The target is a VOC domain-containing protein from the Terrabacteria group, possibly one domain of a larger chain. Its binding site consists of several β-strands, including an exposed edge, and nearby loops. The binder is an 80-residue minibinder.

Target: MHVTKLGTALLTDDVAASTRFYADHFGFQRVVEMDWYASLQHPQHPDYHLDFVLRGHEAMPADFRTQETGGALLGFLVEDAEAEEAALRAQGVPIAVPVRDEPWGQRRFNVWAPEGTLIEVLQTIAPAPEWLTAQGL

Starting binder: GSFFFFGFFSFDELLEFFIDEIEREIEKKDDVQLRFIYDDPDNGDYISIYVEKENGRITLHVDSNVDISPEYLERLRRLL

Structure prediction before any mutation:
């Protein structure tokens, strides 16, 4: 498969709210905006697009268009997860799971998006020595 | 002409859906407000189309710094 772009489409009950959330807090830019559809692009990753489609809209396949958001997570790898958490708190974004270090080498926190997507913001850190020993590493 | 969007739909597909939705909504409802906005972050190209029906009166507003295909303009004009 030859791929020229990558993207994710998410169903939402409120296209404007989802669009605003990612534009205001995650640095996305609006490229297309309609009552039932939006397409967003991040300036640091112009080959990736994040789209929102109003749940139930006929542009999506019948078996998919009414599904609830679930089983998927959007990850954002950052240089400083603690700084990003503090910035989101200052912007009034509720933090779902506070920043913490995982033994396998991640510093991460979580927020919920308006459409029900779980977001993870994470920084790579050194794994815990005890965890490496337990894995035989 | 056609514009490329880096999304799940092309410009032509989105505009086709938009015009078809306007035609259906204007037939069925007394109050309609529909908007299409395209704003290219790389070159500053934009298209804004707004259709309103209020008390049986249909208004079309187009604000664009690029040329829109005559075929689409004709379809939009037919809404009036």
């Amino acid at each position: 498969m030859h791929v020229t772009k990558l993207g994710t489409a998410l169903l939402t009950d409120d296209v404007a709210a989802s669009t605003r959330f990612y534009a205001d807090h995650f640095g996305f830019q609006r490229v297309v905006e309609m009552d039932w559809y939006a397409s967003l692009q991040h300036p640091q990753h112009p080959d990736y697009h994040l789209d929102f489609v109003l749940r139930g809209h006929e542009a999506m396949p019948a078996d998919f268009r009414t599904q609830e958001t679930g089983g998927a997570l959007l990850g954002f790898l950052v240089e400083d997860a603690e700084a990003e958490e503090a910035a989101l708190r200052a912007q009034g974004v509720p933090i779902a799971v506070p920043v913490r270090d995982e033994p396998w080498g991640q510093r991460r926190f979580n927020v919920w998006a308006p459409e029900g997507t779980l977001i993870e913001v994470l920084q790579t850190i050194a794994p815990a020595p005890e965890w490496l020993t337990a894995q035989g590493l | 002409g056609s514009f490329f969007f880096f999304g799940f739909f092309s410009f032509d597909e989105l505009l086709e859906f938009f015009i078809d939705e306007i035609e259906r909504e204007i037939e069925k409802k007394d109050d309609v407000q529909l908007r299409f906005i395209y704003d290219d972050p790389d070159n500053g190209d934009y298209i804004s189309i707004y259709v309103e029906k209020e008390n049986g009166r249909i208004t079309l507003h187009v604000d664009s710094n690029v040329d829109i295909s005559p075929e689409y303009l004709e379809r939009l004009r037919r809404l009036l």

Initially, the binder's first strand pairs with target Val31 and Glu33, its first helix lies against target Met34 and Trp36, and its phenylalanine-rich N-terminal loop reaches across the sheet. All structures and binding effects here come from a prediction model's assessment of the interface, not from measurement. Every replacement is made in the binder, and each trial is compared with the current lead, initially the starting design.

## Trial 1: L14Y and F36V

Helix residue Leu14 packs against target Val32, Met34, Trp36 and Tyr37, and strand residue Phe36 against Met34. The variant is inferior by the score. The binder shifts, and Tyr14 retains only Val32, while Val36 still meets Met34. Tyrosine may be too bulky here, though its effect is not isolated.

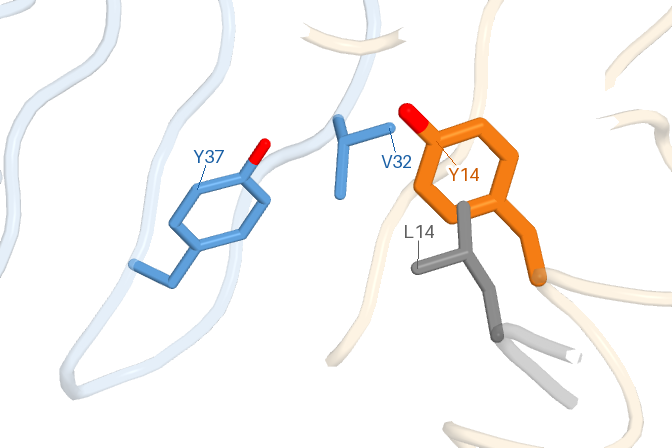
L14Y near target Val32 and Tyr37, with the old binder overlaid on the new pose (old side chain gray, new orange, target blue). Dashes in these pictures mark polar contacts in a single prediction; only those that persist from model to model count as bonds in the text.

## Trial 2: L14A and P41L

Leu14 has the same hydrophobic partners, and loop residue Pro41 rests on target Val31. The score places this pair below the lead. In a shifted pose, Leu41 reaches target Gln29 and Gln41, but Ala14 has no stable contact, probably because it is too short.

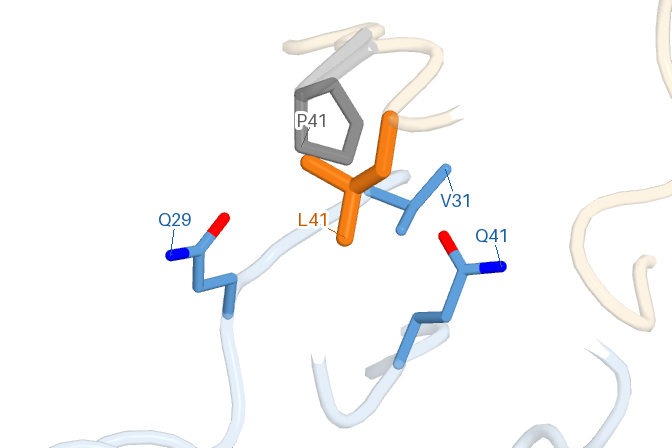
P41L with target Gln29, Val31 and Gln41.

## Trial 3: F8H and Y38L

Loop residue Phe8 covers target Gly7, Thr8, Ala9 and Asp51, also forming a backbone hydrogen bond to Asp51. Strand residue Tyr38 lies on target Val31. The result is far inferior, and the model cannot place the binder reliably. Losing two large hydrophobic rings together is a plausible cause.

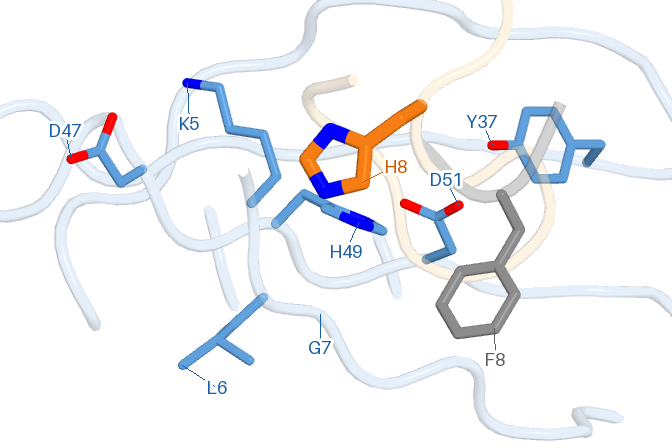
F8H overlaid on the earlier pose, near target Gly7, His49 and Asp51.

## Trial 4: F6L and D39N

Loop residue Phe6 touches target Lys5 and makes a backbone hydrogen bond to His49. Strand residue Asp39 pairs with the backbone of target Val31. This variant is superior by the score and becomes the current lead.

The pose shifts. Binder Leu6 packs against target Tyr37 and forms a backbone hydrogen bond to it, while Phe5 takes up target Gly7, Thr8 and Ala9. Asn39 preserves the pairing, and Leu14 loses Tyr37. The reseated loop may explain the gain, although removing the charge at 39 could contribute.

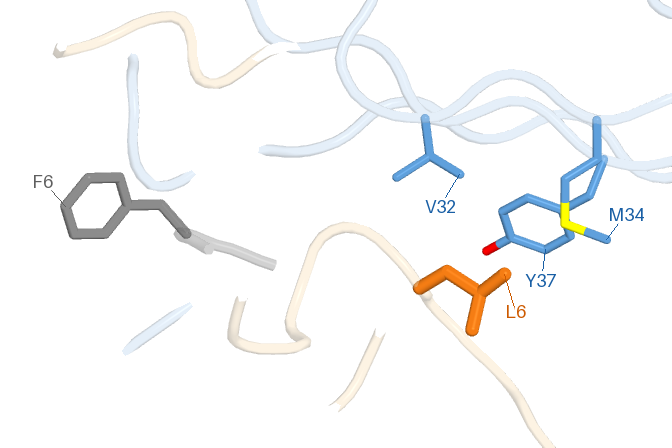
F6L near target Val32, Met34 and Tyr37, with the old binder overlaid on the new pose.

## Trial 5: L14D and I37R

Leu14 now rests on target Val32, and strand residue Ile37 pairs with the backbone of target Glu33. By the score, the variant is far inferior. Arg37 keeps the pairing, but Asp14 only grazes Val32, and Phe5 loses target Gly7, Thr8 and Ala9. A carboxylate beside hydrophobic surface is probably costly, and arginine may add to the penalty.

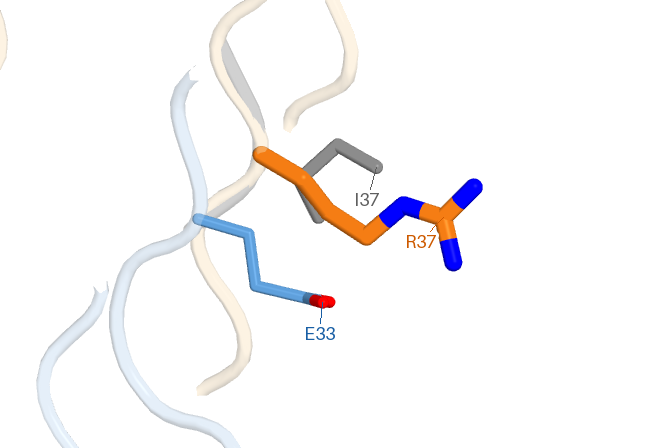
I37R with target Glu33.

## Trial 6: F36Y and I47V

Phe36 contacts target Met34, whereas Ile47, in the second strand, has no persistent target contact. The score is essentially unchanged, and the lead stays. Tyr36 still meets Met34 and Val47 remains outside the interface, suggesting that both conservative replacements are tolerated.

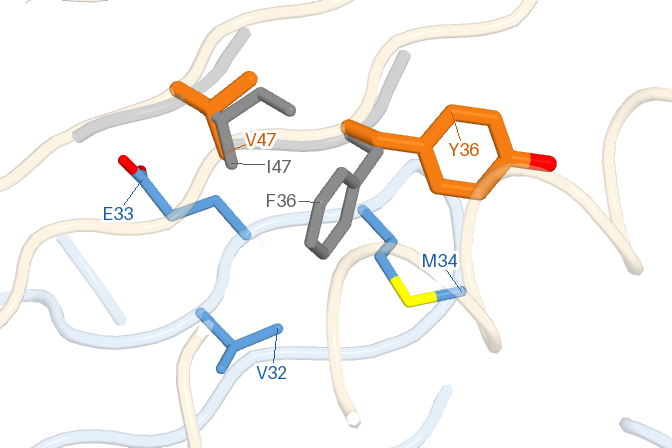
F36Y and I47V, with target Val32, Glu33 and Met34.

## Trial 7: L6P and P41L

Binder Leu6 packs against and hydrogen-bonds to target Tyr37, and Pro41 touches target Val31. This combination proves inferior. Leu41 adds target Gln29 and Gln41, but Pro6 only brushes Tyr37, and Phe5 loses target Thr8. Proline lacks an amide hydrogen and restricts the backbone, which likely disturbs the loop.

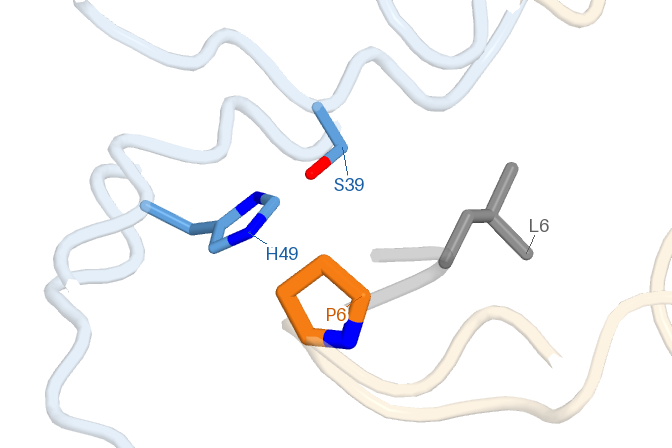
L6P near target Ser39 and His49, with the old binder overlaid on the new pose.

## Trial 8: F3L and F8L

Loop residue Phe3 lightly touches target Tyr37 and Ala59, while Phe8 now spans target Lys5, Leu6, Gly7 and His49. The variant scores as inferior. Leu3 makes no lasting contact, and Leu8 keeps only Lys5 and His49. Despite new contacts from Phe4 and Phe5, leucine seems to cover this surface less well than a flat ring.

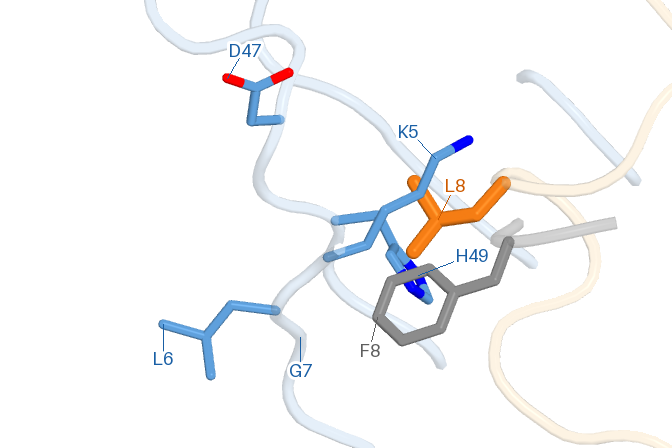
F8L with target Lys5, Leu6, Gly7 and His49.

## Trial 9: L14V and P41L

Leu14 packs against target Val32, and Pro41 against target Val31. The pair is superior by the score and is carried forward in the new lead.

Leu41 spans target Gln29, Val31 and Gln41. Val14 only skims Val32, but binder Tyr38 now reaches that residue, and Phe5 gains target Asp51. Leucine's longer reach probably helps. However, P41L also appears in two inferior variants, so any benefit depends on the accompanying changes.

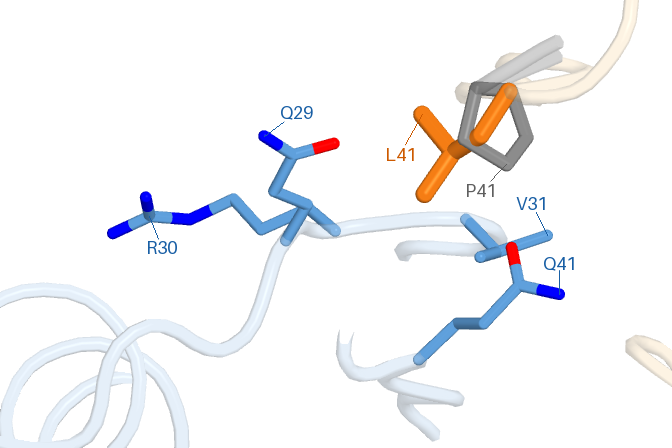
P41L with target Gln29, Arg30, Val31 and Gln41.

## Trial 10: S2D and E13Q

Neither loop residue Ser2 nor helix residue Glu13 consistently touches the target. The variant is about level with the lead, which is retained. Asp2 and Gln13 also make no stable contact, which probably explains the indifference to their charges.

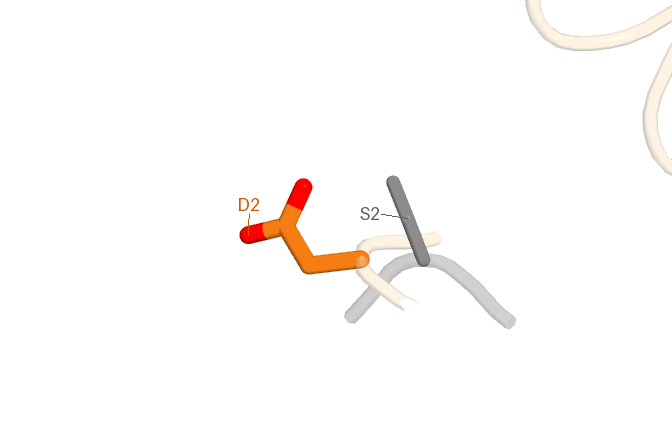
S2D, with no target residue close enough to draw.

## Trial 11: F4L and E21D

Loop residue Phe4 grazes target Tyr37, and helix residue Glu21 hydrogen-bonds to target Trp36. The score hardly moves, so neither replacement is kept. Leu4 packs against target Tyr37 and Met60, while the shorter Asp21 loses the hydrogen bond. Either that bond matters little or the new packing offsets its loss.

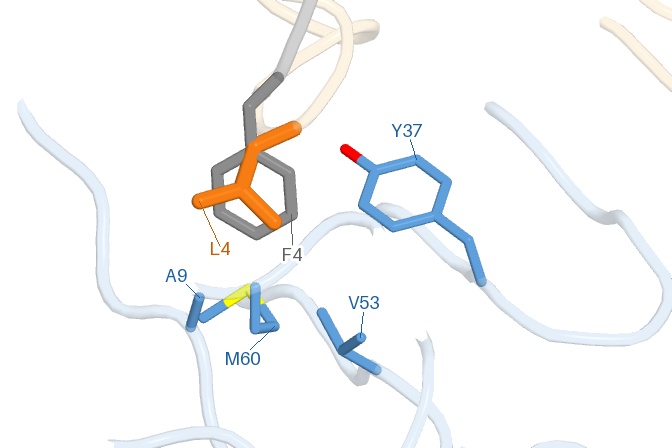
F4L with target Ala9, Tyr37, Val53 and Met60.

## Trial 12: F18L and E21L

Helix residue Phe18 lies across target Val32 and Met34, and Glu21 bonds to target Trp36. The outcome is inferior by the score. Leu18 loses steady contact, Leu21 merely brushes Met34, and neighboring Phe17 loses Met34 and Trp36. Since trial 11 tolerates losing the hydrogen bond, reduced aromatic packing is the likelier cause.

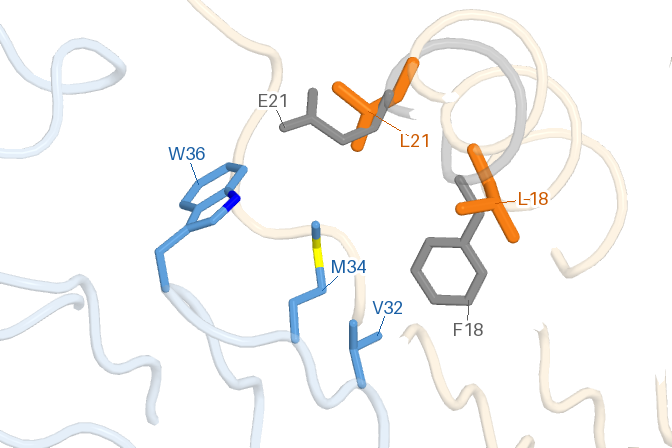
F18L and E21L with target Val32, Met34 and Trp36.

## Trial 13: G7D and L34F

Binder Gly7, in the loop, forms a backbone hydrogen bond to target His49, and strand residue Leu34 lightly touches target Asp35. This variant is far inferior to the lead. Phe34 packs against Asp35, but Asp7 disengages, and binder Phe5, Leu6 and Phe8 each lose a contact. The loop may depend on glycine's small size and backbone freedom.

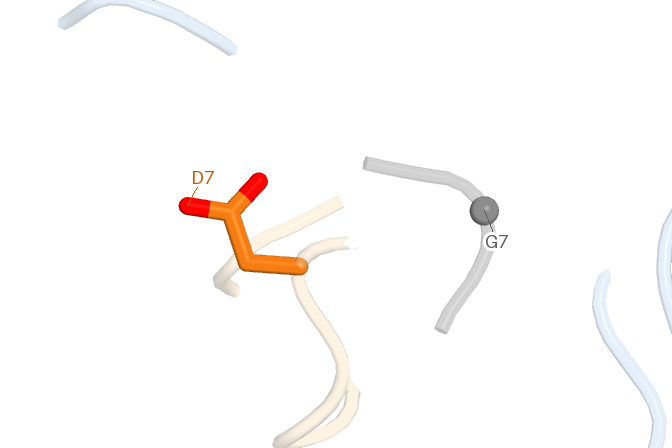
G7D, with the old binder overlaid on the new pose and no target residue close enough to draw.

## Trial 14: F18R and N39S

Phe18 covers target Val32 and Met34, and Asn39 pairs with target Val31. The score rates the variant as inferior. Ser39 maintains the pairing. Arg18 keeps Met34 and forms a salt bridge with target Asp35, but loses Val32, while Phe5 loses target Asp51. The salt bridge apparently does not compensate for the missing ring, though serine may also contribute.

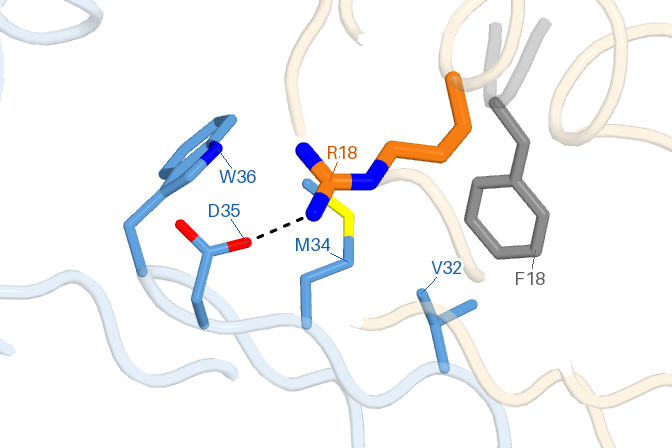
F18R with target Val32, Met34, Asp35 and Trp36.

## Trial 15: F4W and F5V

Phe4 has only slight contact with target Tyr37, whereas Phe5 covers target Gly7, Thr8, Ala9 and Asp51. An inferior score follows. Trp4 reaches target Gly7, Val5 moves to Tyr37, and Phe8 loses target Leu6 and Gly7. Valine is probably too small for this patch, and tryptophan may displace its neighbors.

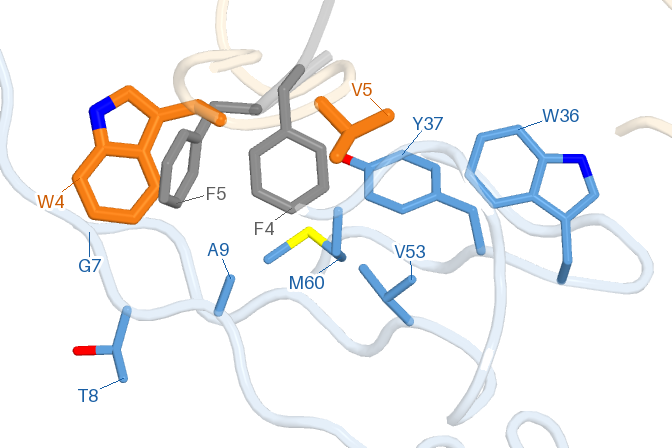
F4W and F5V near target Gly7, Thr8, Ala9 and Tyr37.

## Trial 16: Y38D and N39D

Tyr38 packs over target Val31 and Val32, and Asn39 pairs with Val31. The variant is far inferior by the score. Asp39 keeps the pairing, and binder Arg35 gains a salt bridge to target Glu33, but Asp38 scarcely reaches the valines. Exchanging a ring for a charge on hydrophobic surface is the likely main cost, with Asp39 possibly adding to it.

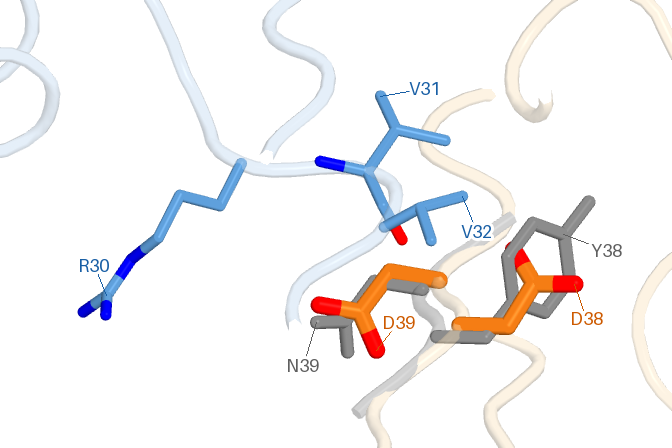
Y38D and N39D with target Arg30, Val31 and Val32.

## Trial 17: F36M and L41F

Phe36 rests on target Met34, and Leu41 on target Gln29, Val31 and Gln41. The score shows no appreciable difference, and the lead stands. Met36 retains Met34, while Phe41 trades target Gln41 for Arg30. Both positions appear to accept more than one large hydrophobic side chain.

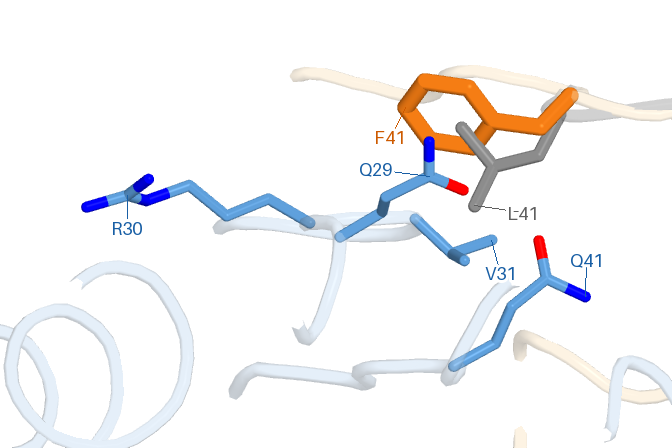
L41F with target Gln29, Arg30, Val31 and Gln41.

## The resulting design

The best design overall comes from trial 9 and carries F6L, L14V, D39N and P41L. It is superior to the start by the score, and its interface is predicted with confidence.

Final binder: GSFFFLGFFSFDEVLEFFIDEIEREIEKKDDVQLRFIYNDLDNGDYISIYVEKENGRITLHVDSNVDISPEYLERLRRLL

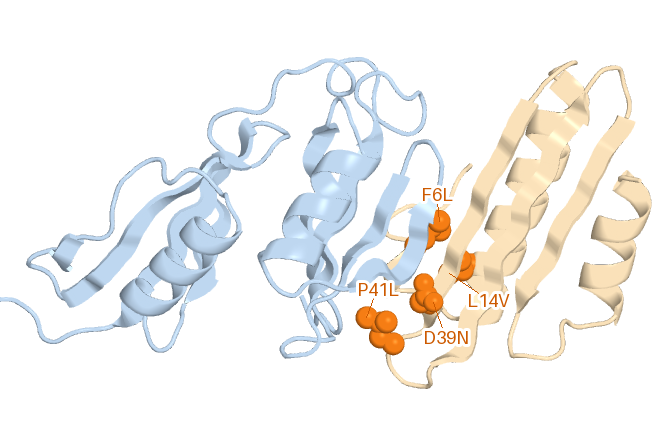
The final complex, with the target pale blue, the binder pale orange and the changed side chains as orange spheres.

## What the predictions favor

Because replacements come in pairs, individual preferences remain inferences. In the binder's N-terminal loop, the predictions favor phenylalanine at 5 over target Gly7, Thr8 and Ala9, leucine at 6 against Tyr37, glycine at 7 bonding to His49, and phenylalanine at 8 beside Lys5 and His49.

Along the strand, they favor backbone pairing from binder positions 37 and 39 to target Glu33 and Val31, with asparagine at 39, an aromatic ring at 38, and large hydrophobic residues at 36 and 41. In the helix, Phe17 and Phe18 cover target Val32, Met34 and Trp36, and position 14 suits a moderate aliphatic side chain.

The predictions disfavor proline at binder position 6, aspartate at 7, 14 or 38, and loss of the phenylalanines at 5, 8 or 18. Neither new salt bridge rescues a variant that gives up hydrophobic packing.